How does a protein grip a surface where greasy side chains, charges of both signs and open stretches of backbone lie side by side? It has to cover the nonpolar parts while finding partners for the polar groups it takes out of water. That is the problem our nanobody faces on a DUF3168 domain-containing protein from Acinetobacter.

Here is the target: MKQLPIYRILKADAQVFGMLGERIYEDVAPEKTPLPYLVWTDLSGTPNTSLDNITNEDDVMYQVMVYSPNQKTALDIRAAVCNVLQEHSLIDQRIGHYESNTKLFARGFSGSWWLDR

And here is the starting nanobody: EVQLVESGGGLVQPGGSLRLSCAASGFTFTSSDRIGWVRRAPGKGEELVARLYLEDGSTSYADSVKGRFTISADISKNTAYLQMNSLRVEDTAVYYCARRFSDDESYYLTKIYWGQGTLVTVSS

Every structure and verdict on binding here is a prediction, untested by experiment. Numbering runs sequentially along each chain, with no antibody scheme, and each step is made on the best design so far and compared with it.

We begin with A98L+L109W, both in the binder's CDR3 loop. Ala98 rests against the target's Trp114, while Leu109 covers target Pro5 and Ile9 and hydrogen-bonds through its backbone to His88. By the model, this variant is less likely to bind. It has no reliable pose, so we can only infer that added bulk fits poorly at one site or both.

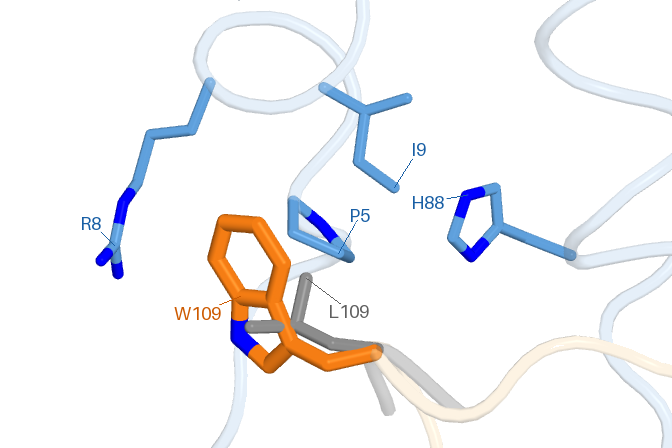
L109W beside target Pro5, Arg8, Ile9 and His88, with the old side chain gray, the new one orange and the target's residues blue. Dashes in these pictures mark polar contacts in a single prediction; a bond that most other predictions lack is treated as absent in the text.

Next comes Y53D+K111A. Tyr53, in CDR2, lies against target Arg117, and Lys111, in CDR3, forms a salt bridge with target Glu87 and touches His88. The pair is expected to reduce affinity sharply, and no convincing complex emerges. Both replacements are shorter, so lost reach is a plausible cause.

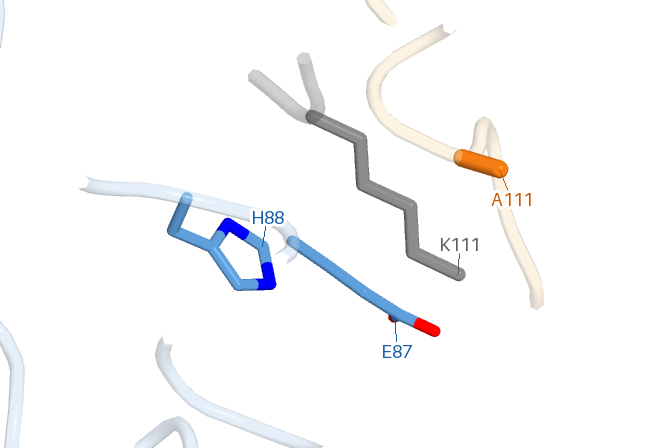
K111A, laid onto the earlier pose, with target Glu87 and His88.

Now consider R100W+K111L. Arg100, in CDR3, lies on target Trp114 and hydrogen-bonds to its backbone, while Lys111 meets target Glu87 and His88. This step is predicted to be very harmful. The binder's placement becomes uncertain, perhaps because hydrophobic side chains cannot reproduce the polar links of the two basic residues.

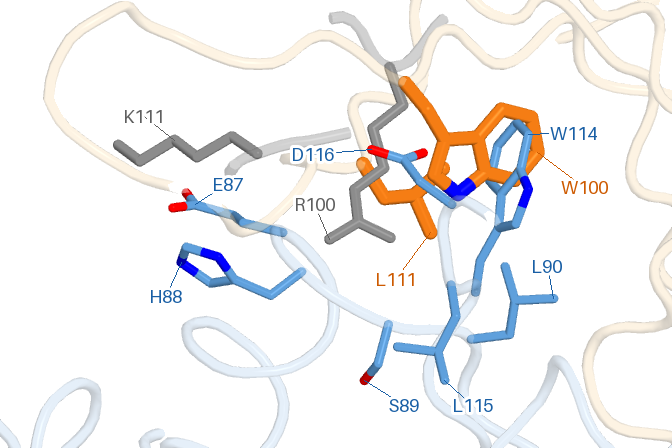
R100W+K111L, laid onto the earlier pose, with target Glu87, His88, Trp114 and Asp116.

With D104S+T110P we stay in CDR3, where Asp104 has no lasting partner on the target and Thr110 only grazes its His88. The model finds the variant far less likely to bind and cannot place it reliably. The old contacts do not explain this. Proline restricts the backbone and removes an amide hydrogen, so the loop's shape may suffer.

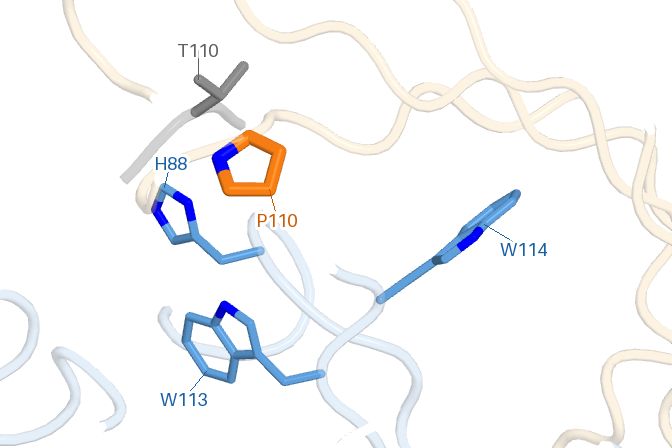
T110P near target His88, Trp113 and Trp114.

Take D56W+I112R. Asp56, in CDR2, pairs with target Arg117. Ile112, in CDR3, makes a backbone-to-backbone hydrogen bond with target Glu87 and nestles against His88, Ser89 and Trp114. These changes are expected to hurt badly, and they leave no dependable pose. One removes a salt bridge and the other puts charge into a packed spot, and either could be responsible.

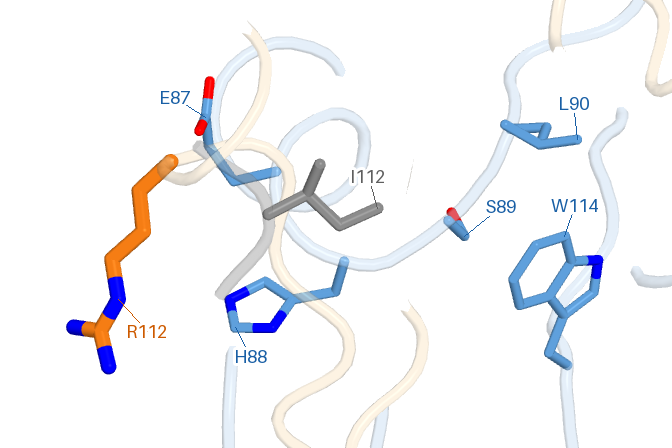
I112R among target Glu87, His88, Ser89, Leu90 and Trp114.

Y108M+I112Y replaces the same isoleucine along with CDR3's Tyr108, which spreads across target Lys2, Pro5, Trp113 and Leu115 and bonds through its backbone to Trp113. Predicted affinity is greatly reduced. With no trustworthy complex to inspect, we can suspect that methionine misses the ring's broad contact, or that tyrosine crowds the isoleucine's place.

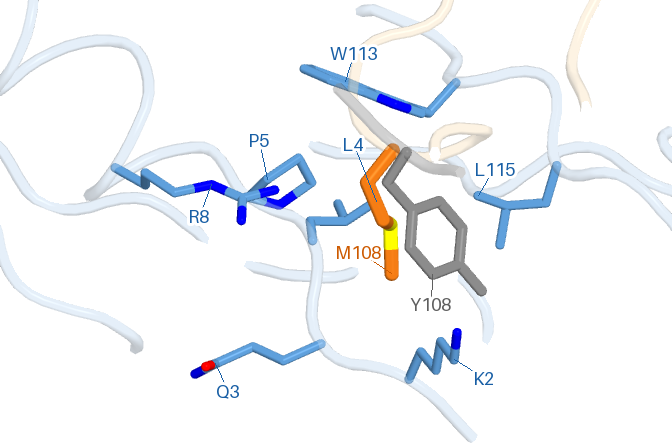
Y108M with target Lys2, Pro5, Trp113 and Leu115.

In R100G+S102G, the binder's Arg100 starts out holding target Trp114, and its CDR3 neighbor Ser102 hydrogen-bonds to target Asp116. The step is predicted to be harmful, and the pose is unresolved. Glycines remove both side chains and probably loosen the loop. The starting nanobody remains the best design so far.

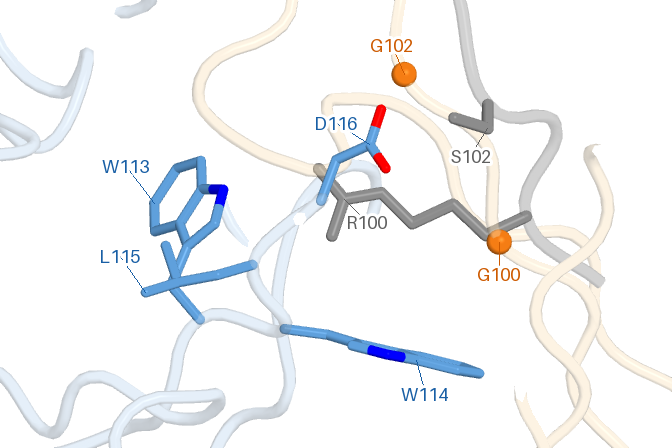
R100G+S102G beside target Trp113, Trp114, Leu115 and Asp116.

We turn to S106D+Y107M, also in CDR3. Ser106 has no regular contact with the target, and Tyr107 leans on its Asp116. The pair is expected to enhance affinity, and we carry both changes forward. Met107 keeps the contact with Asp116, while Asp106 forms a salt bridge with target Lys2. That new charge pair is a likely contributor, though the changes are not separated here.

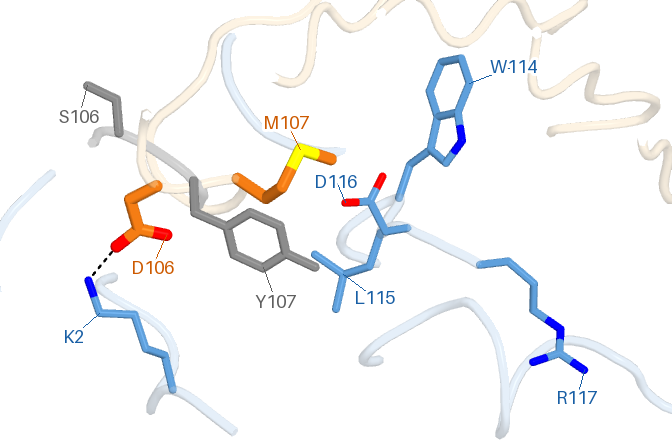
S106D+Y107M with target Lys2, Asp116 and nearby residues.

Then comes R99Y+D106S. In CDR3, Arg99 makes no consistent contact with the target, and Asp106 holds the bridge to Lys2. By the model, binding becomes less likely, so we keep Arg99 and Asp106. Ser106 has no steady partner, and Tyr99 only brushes target Trp114. This fits a useful role for the aspartate, but replacing Arg99 may have its own cost.

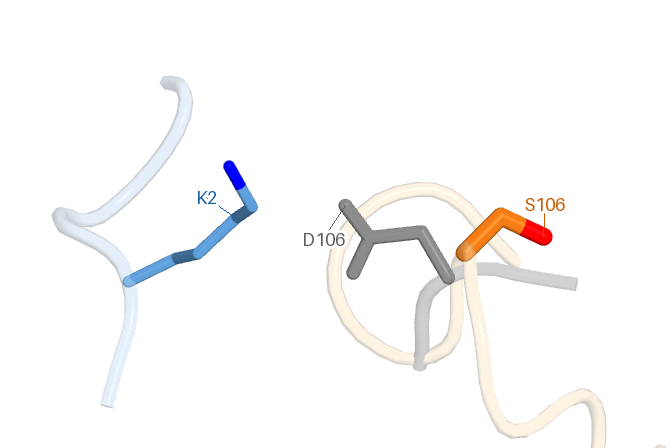
D106S beside target Lys2.

Our next step is R34N+M107P. Arg34, in CDR1, touches target Trp114 and forms a salt bridge with Asp116, against which the binder's Met107 also rests. The step is predicted to be helpful, and both changes stay.

Asn34 still touches Trp114 and now hydrogen-bonds to Asp116, while Pro107 has no lasting contact. The binder's Tyr53 gains a hydrogen bond to target Trp114, and Arg100 settles against target Leu115 and Asp116. In exchange, Tyr108 loses its packing against target Trp113, and Leu109 its backbone bond to His88. A smaller residue at 34 may make room for Arg100, or proline may favor a suitable loop shape.

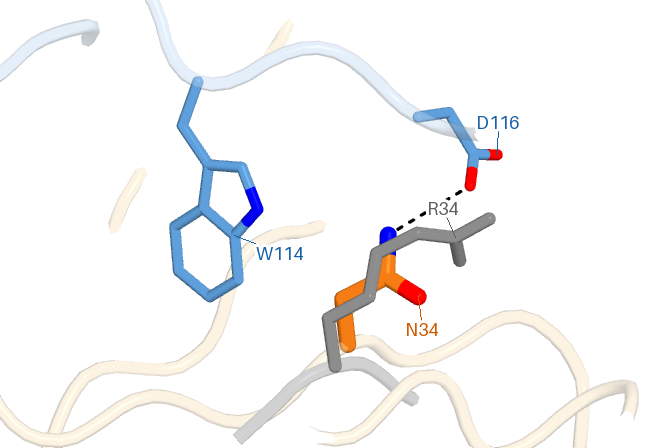
R34N with target Trp114 and Asp116.

Now for Y108M+L109K. At this point the binder's Tyr108 only skims target Met1, Pro5 and Trp113, while Leu109 covers Pro5 and Ile9. The combination is expected to hurt a great deal. Met108 lies against target Arg8 and Ile9, and Lys109 finds no stable partner. Binder Ser102 and Pro107 gain contacts, but the binder's own framework Trp114 lets go of target Gln86 and Leu90, and Thr110 loses a hydrogen bond to target Trp113. Lysine probably suits the nonpolar patch poorly, although Y108M may share the blame.

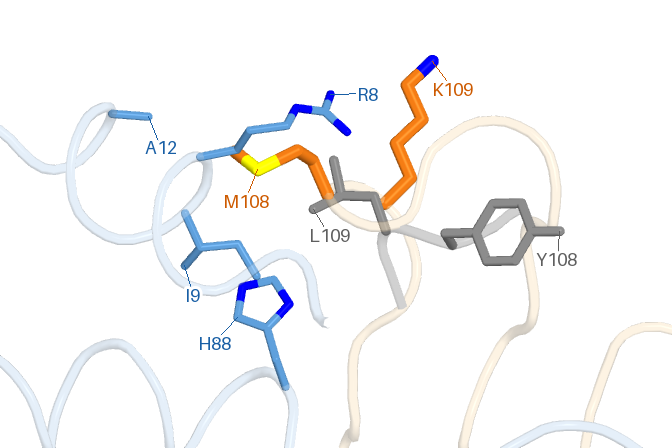
Y108M+L109K with target Arg8, Ile9, Ala12 and His88, the old binder laid onto the new pose.

Consider Y53V+I112Y. The binder's Tyr53 now hydrogen-bonds to target Asp58 and Trp114 and lies against Arg117, while Ile112 meets target Glu87, His88 and Ser89. The variant is much less likely to bind, by the model, and has no settled pose. Valine cannot supply tyrosine's hydroxyl, and a ring at 112 may again be too large.

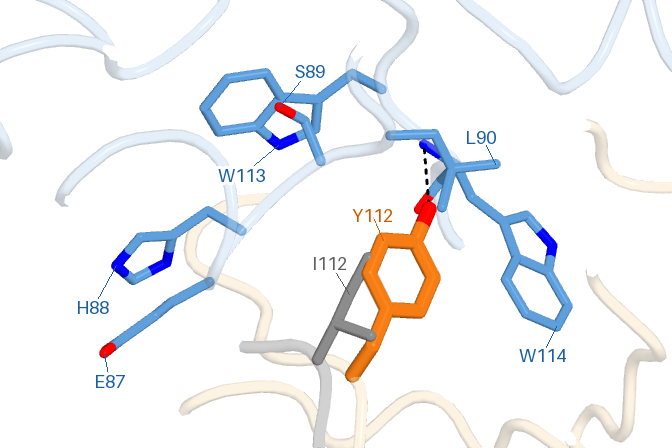
I112Y with target Glu87, His88, Ser89 and their neighbors.

R100S+I112E alters the binder arginine that spans target Trp114, Leu115 and Asp116, and the isoleucine whose backbone pairs with target Glu87. A large reduction in affinity is expected. No credible complex is predicted, but serine presumably covers too little, and glutamate would bring negative charge close to Glu87.

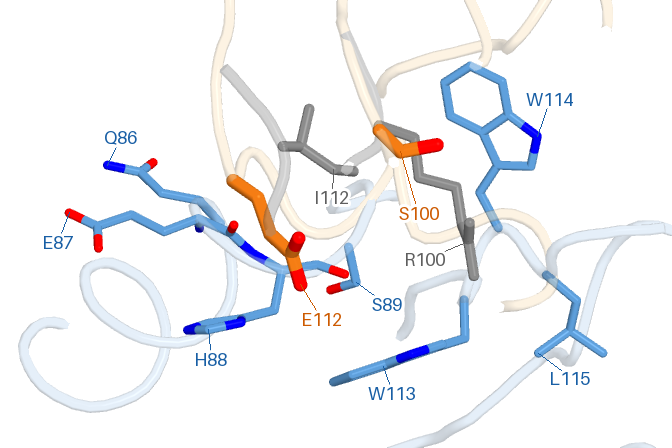
R100S+I112E, laid onto the earlier pose, with target Glu87, His88, Trp114 and Leu115.

Next is T59E+L109F. Thr59, in CDR2, only grazes target Arg117, and Leu109 sits on target Pro5 and Ile9. This pair is expected to help, and we keep both changes. Glu59 still hardly reaches Arg117, whereas Phe109 covers target Pro5, Arg8, Ile9 and His88. Binder Asp104 takes over a salt bridge to Arg8 that Asp106 has been making, while Thr110 loses its bond to target Trp113 and framework Trp114 its packing against target Leu90. The ring's wider coverage is the likeliest explanation, though no variant isolates it.

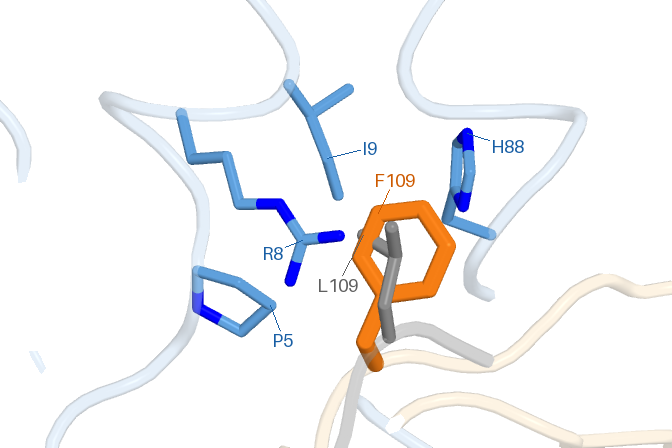
L109F with target Pro5, Arg8, Ile9 and His88.

F109S+T110E replaces that ring together with Thr110, whose backbone now hydrogen-bonds to target His88. The changes are predicted to be severely harmful, and we keep neither. Ser109 only brushes target Arg8 and His88, and Glu110 scarcely meets His88. Contacts shift elsewhere too, with the bridge to Arg8 returning to binder Asp106. Uncovering the nonpolar patch probably costs more than those shifts repay, and the glutamate may add to the loss.

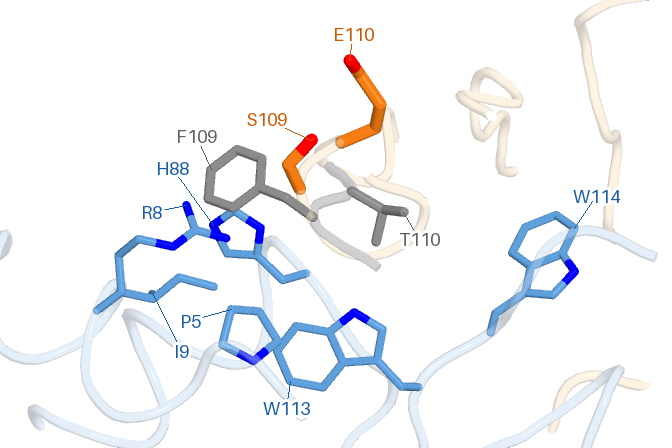
F109S+T110E with target Pro5, Arg8, Ile9 and His88.

The best design of the series carries R34N+T59E+S106D+Y107P+L109F. It has a confidently predicted interface and is, by the model, far more likely to bind than the start.

Its sequence is: EVQLVESGGGLVQPGGSLRLSCAASGFTFTSSDNIGWVRRAPGKGEELVARLYLEDGSESYADSVKGRFTISADISKNTAYLQMNSLRVEDTAVYYCARRFSDDEDPYFTKIYWGQGTLVTVSS

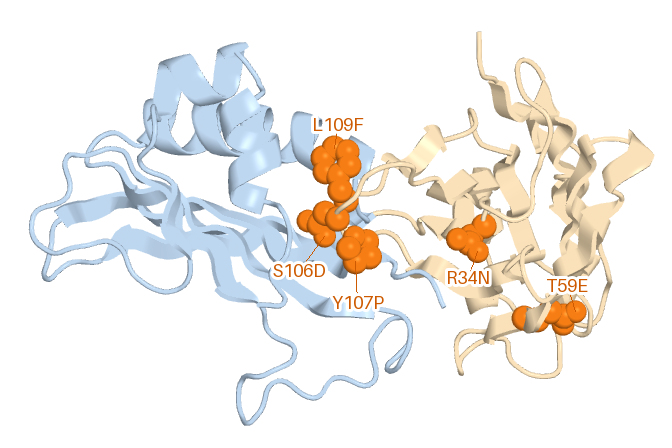
The whole final complex, with the target pale blue, the binder pale orange and side chains that differ from the start as orange spheres.

So what does this target want? Since the changes come in pairs, advice on single positions is inference. The predictions favor a hydrophobic side chain at binder position 109, over target Pro5 and Ile9. Phenylalanine appears in the best design and leucine serves, while variants with tryptophan, lysine or serine fall behind. They also favor isoleucine at 112 against target His88 and Ser89, arginine at 100 along target Trp114 to Asp116, tyrosines at 53 and 108, and lysine at 111.

Around that core, the favored design offers asparagine at 34 to target Asp116, and acidic residues at 104 and 106 toward target Lys2 and Arg8. Its Val38 and Leu48 cover target Leu90, and its Arg51 pairs with target Asp58 and Asp59, though these positions are never varied. Proline is accommodated at 107, but threonine is the safer choice at 110. Above all, the predictions argue against charge or a bulky ring at 112, a polar side chain at 109, and giving up the arginine at 100.